# A minibinder on ribosome hibernation promoting factor

The surface covered on bacterial ribosome hibernation promoting factor was made mostly of β-strands, with nonpolar side chains lying among histidines and charged residues. A helical minibinder of 66 residues was modelled against it.

Target sequence: MGTTTISFRHIDPDESLRAYAEEKMARLQKYVEVPLDIHVVLSLERKYRQRVDVMCTLNGTVINAHEVMDDMRAAIDKILDKLERRLIRYREKLKKYREVKPKYTTSFQEQGSAKIIIPRTIDAKPMDHEEAIMQLEASGNSFMIFRDRGKGNVCVVYKRKDGNFSLIETTGKTA

Starting binder: MTEEDAEVLAELFDHYSQEELIAYAANKAMDRMEEMEEEGYDPEEAEERFEAYLEMILRLIRRRFQ

Modelled complex:
């Protein structure tokens, strides 16, 4: 259904670790109904620390984490717990997002006759900055990634602690 | 951003879209900001680190996909 890729950096490939990581990461699929693509990077940090990084993708949503521990199997166990919690939270946000009546953007969420709101970056549809801010507030997420309607570049918007919003643009193509 | 963060990102470059990598980077920056706040850093300082970290990674991603 989905795929799991295991990469080793700065450590020799270890088939028993690969099998362990694959077995543990396979448990993540039970939390979502769509194929979950998983990429695990097993590496060493400076000195003697074992590091695991995991990137999960599903329907344009990215959920990722890393852990650093003295033992690689312990790091894999701990990151599994963290990712499970994040996937459960993602699933609960799907429920909340579909139930929340947006104050400012009802017409956008109803475009195309569909009332189902998917709490992920709708990256197929560009929007201006004001629309992005409204959708961020309605979603309850910490940040949102969107494509700017004017320039076509990818942007990140998030709410600052002072209540204002910050926009970070990927600077457009440079010469 | 640490050297280890950059090396992991480089491992991912060939496998993911620009948008996916930007989301990855934003998530990591948010995690770092939350860690700093739990460690007692001033929230304004943590936000500055979030913005600087994210801008650095976004620059690397843009360079890869230009």
């Amino acid at each position: 259904m989905g795929t799991t890729t295991i990469s080793f950096r700065h450590i020799d490939p270890d088939e028993s670790l690969r099998a362990y990581a694959e077995e543990k990461m396979a448990r993540l699929q039970k939390y979502v109904e769509v194929p979950l693509d998983i990429h695990v990077v097993l590496s060493l940090e400076r000195k003697y620390r074992q590091r695991v990084d995991v990137m999960c993708t599903l329907n344009g949503t990215v959920i990722n984490a890393h852990e650093v521990m003295d033992d690689m199997r312990a790091a894999i166990d701990k990151i599994l717990d963290k990712l499970e919690r994040r996937l459960i939270r993602y699933r609960e946000k799907l429920k909340k997002y579909r139930e929340v009546k947006p104050k400012y953007t009802t017409s956008f969420q109803e475009q195309g006759s569909a009332k189902i709101i998917i709490p992920r970056t709708i990256d197929a549809k560009p929007m201006d900055h004001e629309e992005a801010i409204m959708q961020l507030e309605a979603s309850g997420n910490s940040f949102m990634i969107f494509r700017d309607r004017g320039k076509g570049n990818v942007c990140v918007v998030y709410k600052r602690k002072d209540g204002n919003f910050s926009l970070i643009e990927t600077t457009g193509k440079t010469a | 951003m640490t050297e280890e963060d950059a090396e992991v990102l480089a491992e991912l470059f060939d496998h993911y879209s620009q948008e996916e990598l930007i989301a990855y980077a934003a998530n990591k920056a948010m995690d770092r900001m939350e860690e700093m706040e739990e460690e007692g850093y001033d929230p304004e300082e943590a936000e500055e680190r979030f913005e600087a970290y994210l801008e650095m990674i976004l620059r690397l991603i843009r360079r890869r996909f230009q």

The binder's first helix lay along the target's His39 and Val41, its second crossed Val62, Asn64 and Phe143, and its third reached Val156 and Tyr158. All structures and outcomes here came from prediction, so effects on binding are plausible estimates that were never measured. Each step mutated the best design so far, called the reference, and was compared with it.

## Leu12 to Gln and Glu19 to Val

Changing Leu12 to Gln and Glu19 to Val scored far below the reference, and no reliable complex emerged. Leu12, in the first helix, had rested against the target's His39, while Glu19, in the second, had formed a salt bridge with Arg147. Glutamine made the former site polar and valine removed the charge from the latter; either could have been responsible.

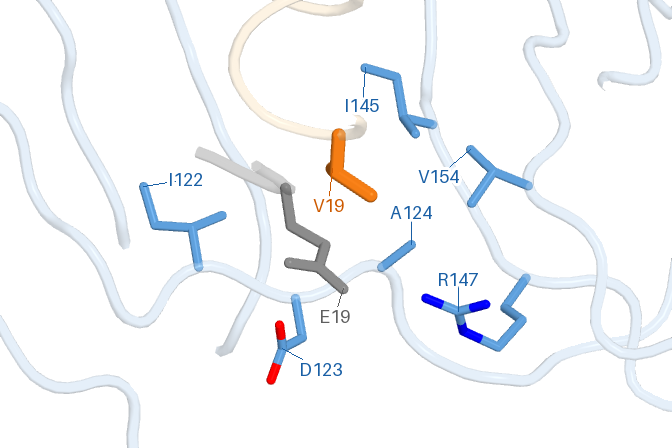
Glu19 to Val near the target's Ile145, Arg147 and Val154, with the old side chain gray, the new one orange and target residues blue. Only one of the repeated predictions is pictured each time, with dashes for its possible hydrogen bonds; a bond that most other predictions lack is treated as absent in the text.

## Phe50 to Tyr and Leu54 to Glu

Phe50 to Tyr with Leu54 to Glu, both in the third helix, was computed to be strongly unfavorable, leaving the binder's placement uncertain. Phe50 had touched the target's Tyr158, and Leu54 its Val156 and Ile168. A carboxylate is costly to bury among hydrocarbons, which made Glu54 the likelier cause.

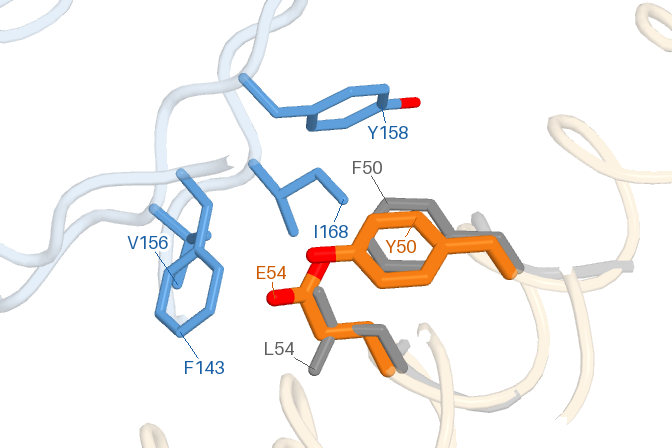
Leu54 to Glu and Phe50 to Tyr, overlaid on the earlier pose beside the target's Val156, Tyr158 and Ile168.

## Asn27 to Trp and Phe50 to Met

The variant carrying Asn27 to Trp and Phe50 to Met scored far lower and had no dependable pose. From the second helix, Asn27 had hydrogen-bonded to the target's Val62 backbone and to Asn64. A bulky indole probably could not reproduce that polar fit, although the aromatic ring facing Tyr158 was removed too.

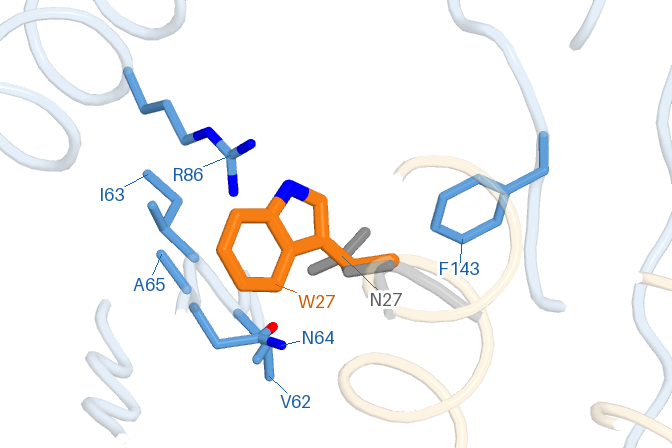
Asn27 to Trp, overlaid on the earlier pose near the target's Val62, Asn64 and Phe143.

## Glu11 to Trp and Ala26 to Tyr

Glu11 to Trp and Ala26 to Tyr together proved highly unfavorable in the calculation, with no trustworthy complex. Glu11 had made a salt bridge with the target's Arg9 and a hydrogen bond with Ser7, and Ala26 had sat against Phe143. Lost charge pairing or crowding by either large ring could explain the result.

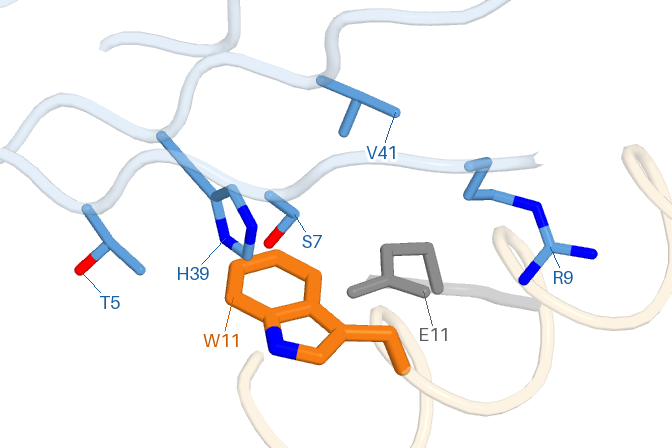
Glu11 to Trp, superimposed on the earlier pose with the target's Ser7, Arg9, His39 and Val41.

## Ile22 to Pro and Ala26 to Val

With Ile22 to Pro and Ala26 to Val, the design scored far below the reference and could not be placed reliably. Ile22 had met the target's Ile145 and Val154. Proline lacks the amide hydrogen that helical bonding requires, and β-branched valine suits helices less than alanine does, so the second helix may have been destabilized.

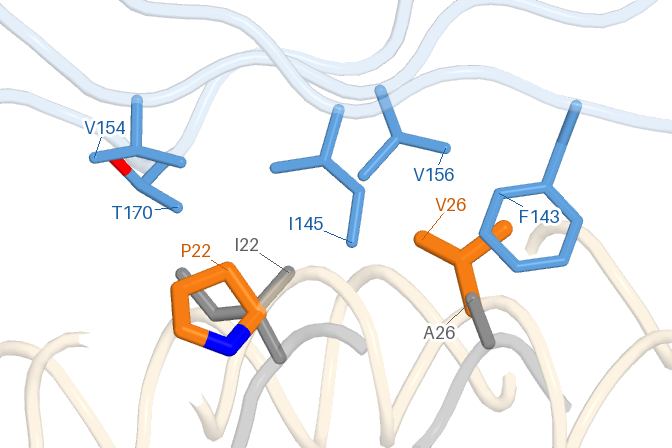
Ile22 to Pro and Ala26 to Val, overlaid on the earlier pose near the target's Phe143, Ile145 and Val154.

## Glu4 to Leu and Ala26 to Ser

Combining Glu4 to Leu with Ala26 to Ser was computed to be very unfavorable. Near the binder's N-terminus, Leu4 stayed against the target's Glu45 and Arg51 and reached Ser43, but gave up the salt bridge and backbone hydrogen bond to Arg46. Ser26 still touched Phe143, now presenting a hydroxyl to a nonpolar ring. Either change may have outweighed a new salt bridge between the binder's Glu7 and the target's Arg9.

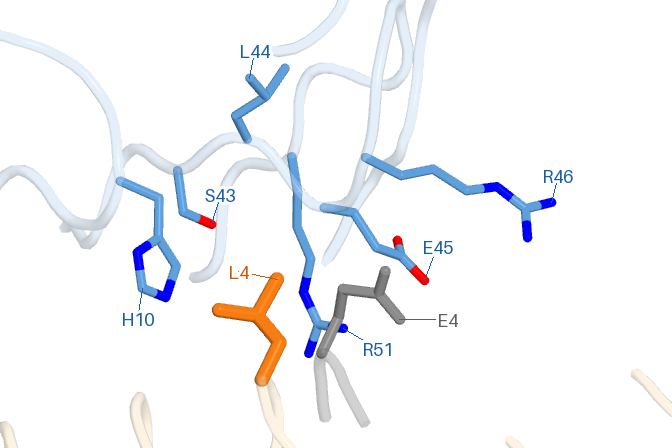
Glu4 to Leu among the target's Ser43, Glu45, Arg46 and Arg51.

## Tyr16 to His and Leu54 to Tyr

Tyr16 to His plus Leu54 to Tyr scored much worse than the reference, yielding no credible pose. Tyr16, in the loop after the first helix, had hydrogen-bonded to the target's His39 and covered Met55 and Thr57. Histidine offered less reach, while tyrosine at 54 may have fitted poorly against the target's Val156 and Ile168.

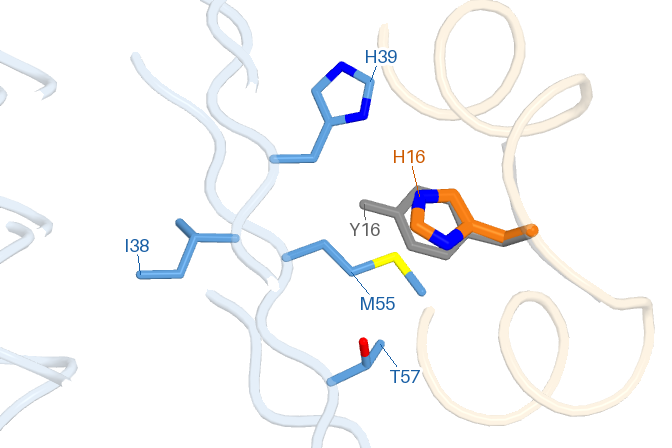
Tyr16 to His, superimposed on the earlier pose beside the target's His39, Met55 and Thr57.

## Ala23 to Gln and Phe50 to Met

Ala23 to Gln with Phe50 to Met scored above the reference, and both mutations were carried forward. Ala23, in the second helix, had touched only the target's Val62. Glutamine extended to Thr61 and Ile145 and hydrogen-bonded to the backbone of Gly60 and Val62, apparently satisfying polar groups beyond alanine's reach. Met50 kept the contact with Tyr158, joined by the binder's Met30. The gain could not be assigned to one mutation, but the acceptance of Met50 pointed to Trp27 as the earlier problem.

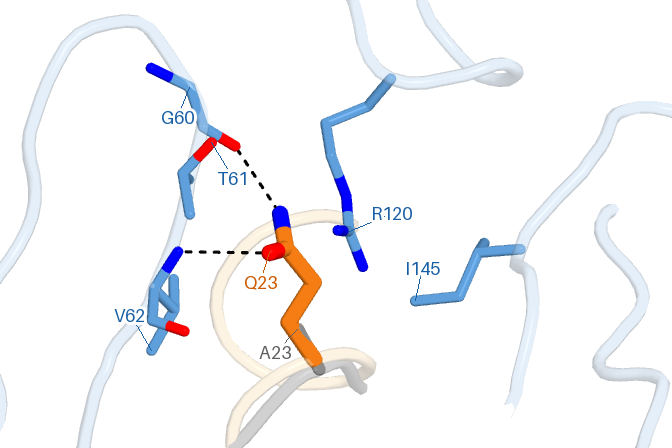
Ala23 to Gln beside the target's Gly60, Thr61, Val62 and Ile145.

## Glu7 to Ser and Val8 to Ala

Shortening Glu7 to Ser and Val8 to Ala was computed to be strongly unfavorable relative to the new reference. Position 7 traded its hydrogen bond with the target's His10 for bonding to Arg9, and position 8 kept Asp53 but lost Val41. The pose shifted, suggesting that the longer side chains had helped seat the first helix.

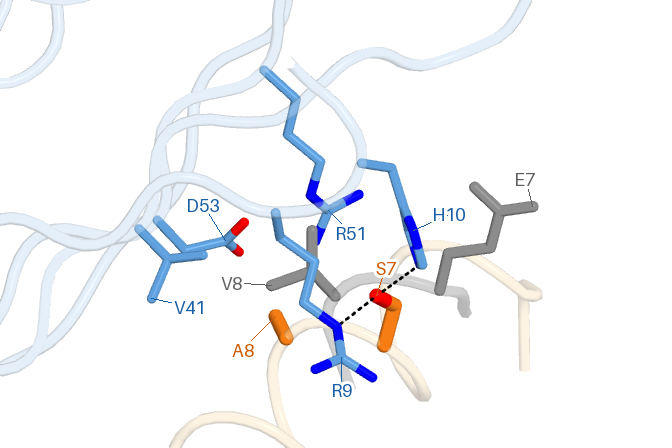
Glu7 to Ser and Val8 to Ala near the target's Arg9, His10, Val41 and Asp53.

## Leu12 to Phe and Phe13 to Met

The pair Leu12 to Phe and Phe13 to Met was computed to be favorable and entered the reference. Leu12 had contacted the target's His39 and Met55; the broader phenyl ring also covered Val41, which the binder's Val8 no longer touched. The binder's Glu11 gained a hydrogen bond to His39. Fuller coverage of the sheet was a plausible explanation. Position 13 had no persistent target contact with either residue, though it could have acted indirectly.

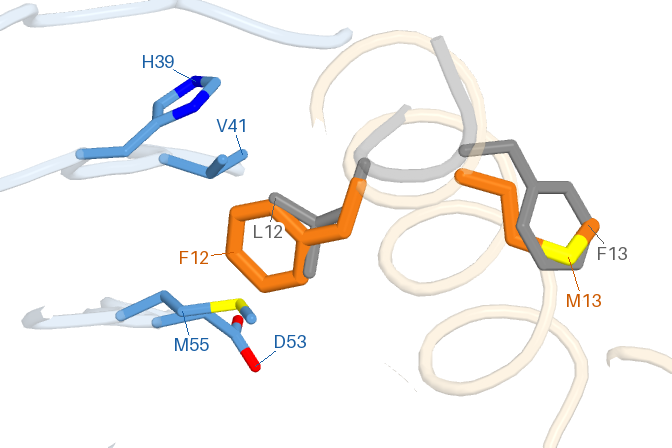
Leu12 to Phe and Phe13 to Met, with the old binder overlaid on the new pose near the target's His39, Val41 and Met55.

## Glu4 to Arg and Pro43 to Glu

Glu4 to Arg with Pro43 to Glu scored about level with the reference, which was retained. Arg4 removed a like-charge approach to the target's Glu45 and hydrogen-bonded to His10 and the Leu44 backbone. In the third helix, Glu43 formed a salt bridge with the target's Lys173, where proline had made no steady contact. Such pairings may have gained little in competition with water, and the binder's Tyr16 lost its hydrogen bond to His39.

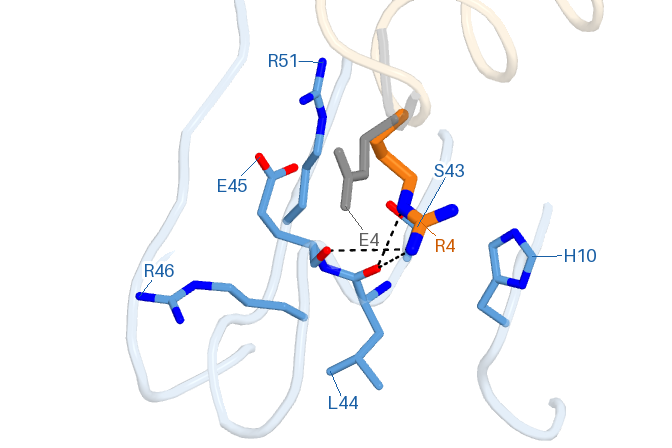
Glu4 to Arg near the target's His10, Leu44, Glu45 and Arg51.

## Ile22 to Gln and Tyr24 to Thr

Replacing Ile22 with Gln and Tyr24 with Thr scored far below the reference, without a reliable complex. In this reference, Ile22 lay against the target's Phe143 and Tyr158, and Tyr24 against Met55 and Asn64. One mutation added polarity and the other removed a ring, probably depriving the second helix of nonpolar contact.

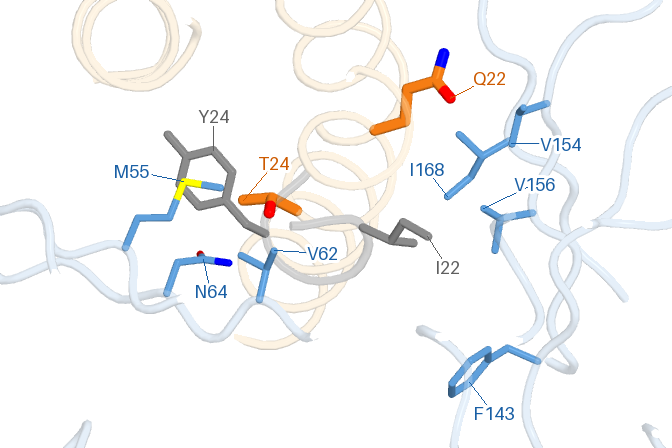
Tyr24 to Thr and Ile22 to Gln near the target's Met55, Asn64 and Phe143.

## Tyr16 to Phe and Ile22 to Val

Tyr16 to Phe and Ile22 to Val were together computed to be about neutral and were not kept. Phe16 lost the hydrogen bond to the target's His39 but still covered His39, Met55 and Thr57, so the hydroxyl appeared dispensable. Val22 met Ile145 instead of Phe143 and Tyr158, preserving a nonpolar contact.

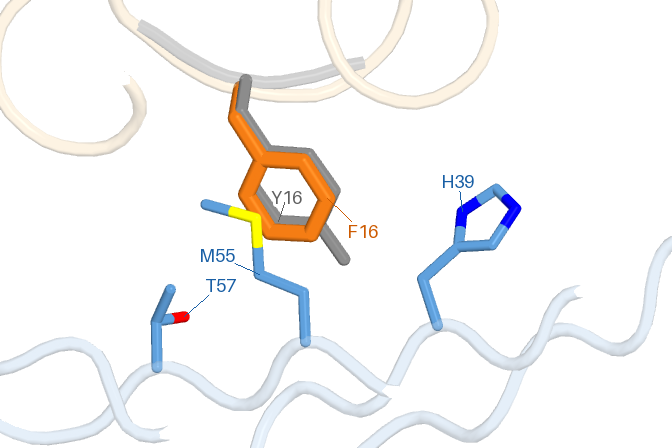
Tyr16 to Phe, with the old binder overlaid on the new pose beside the target's His39, Met55 and Thr57.

## Glu4 to Tyr and Glu55 to Tyr

Glu4 to Tyr with Glu55 to Tyr scored much like the reference, which stayed in place. Tyr4 lay against the target's Glu45 and hydrogen-bonded to its backbone, but left Arg51. In the third helix, Tyr55 gave up the target's Ile122 and only grazed Ile117. Neither ring seemed to find much new surface.

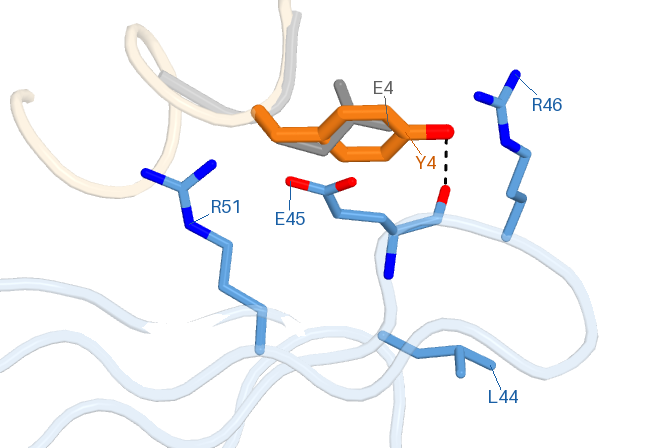
Glu4 to Tyr near the target's Leu44, Glu45, Arg46 and Arg51.

## Glu4 to Arg and Tyr16 to Asn

Glu4 to Arg paired with Tyr16 to Asn made no clear computed difference and was not adopted. Arg4 again reached the target's His10 and the Leu44 backbone, while Asn16 retained only Met55. Even the ring at 16 thus seemed replaceable here, perhaps offset by new contacts from the binder's Phe12 to Asp53 and its Gln18 to Ser142 and Phe143.

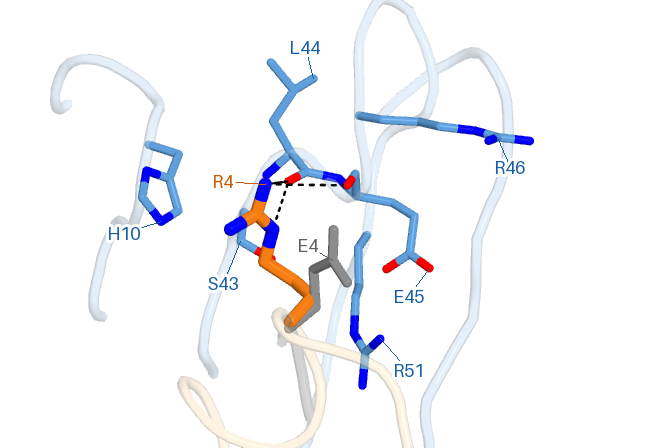
Glu4 to Arg beside the target's His10, Leu44, Glu45 and Arg51.

## The resulting design

The best design carried Leu12 to Phe, Phe13 to Met, Ala23 to Gln and Phe50 to Met. It scored above the start, with a confidently predicted interface.

Final binder: MTEEDAEVLAEFMDHYSQEELIQYAANKAMDRMEEMEEEGYDPEEAEERMEAYLEMILRLIRRRFQ

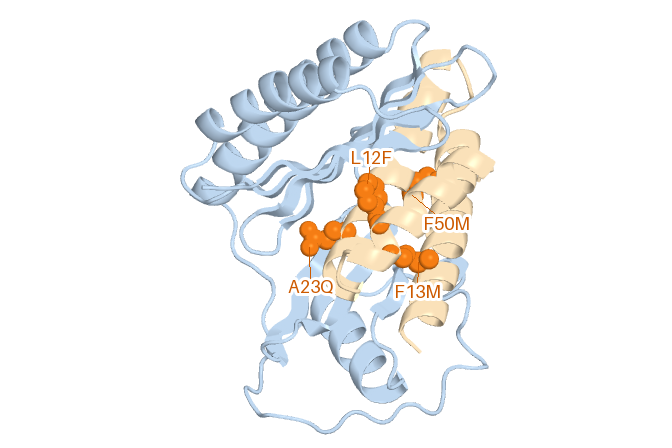
The final complex, with the target pale blue, the binder pale orange and side chains that differ from the start as orange spheres.

## What the target asks of a binder

The predictions favored a broad nonpolar residue at binder position 12, over the target's His39, Val41 and Met55, and amides at 23 and 27, bonding to the backbone at Gly60 and Val62 and to Asn64. The best design also kept Glu7 by the target's His10, Val8 by Asp53, Glu11 paired with Arg9, and Tyr24 over Met55.

Toward the target's C-terminal strands, the predictions favored an aliphatic residue at 22, alanine at 26, methionine at 50 and leucine at 54. Partners there changed between the starting and final models, so side-chain character was a safer guide than any exact pairing. Positions 4 and 16 accepted varied residues in the later reference, without computed gain.

The predictions argued against proline within the second helix, polar replacements at 12, 22 or 54, bulky rings at 11, 26 or 27, and shortening 7 and 8 together. Because every mutation was made with a partner, these preferences for individual positions remained inferences.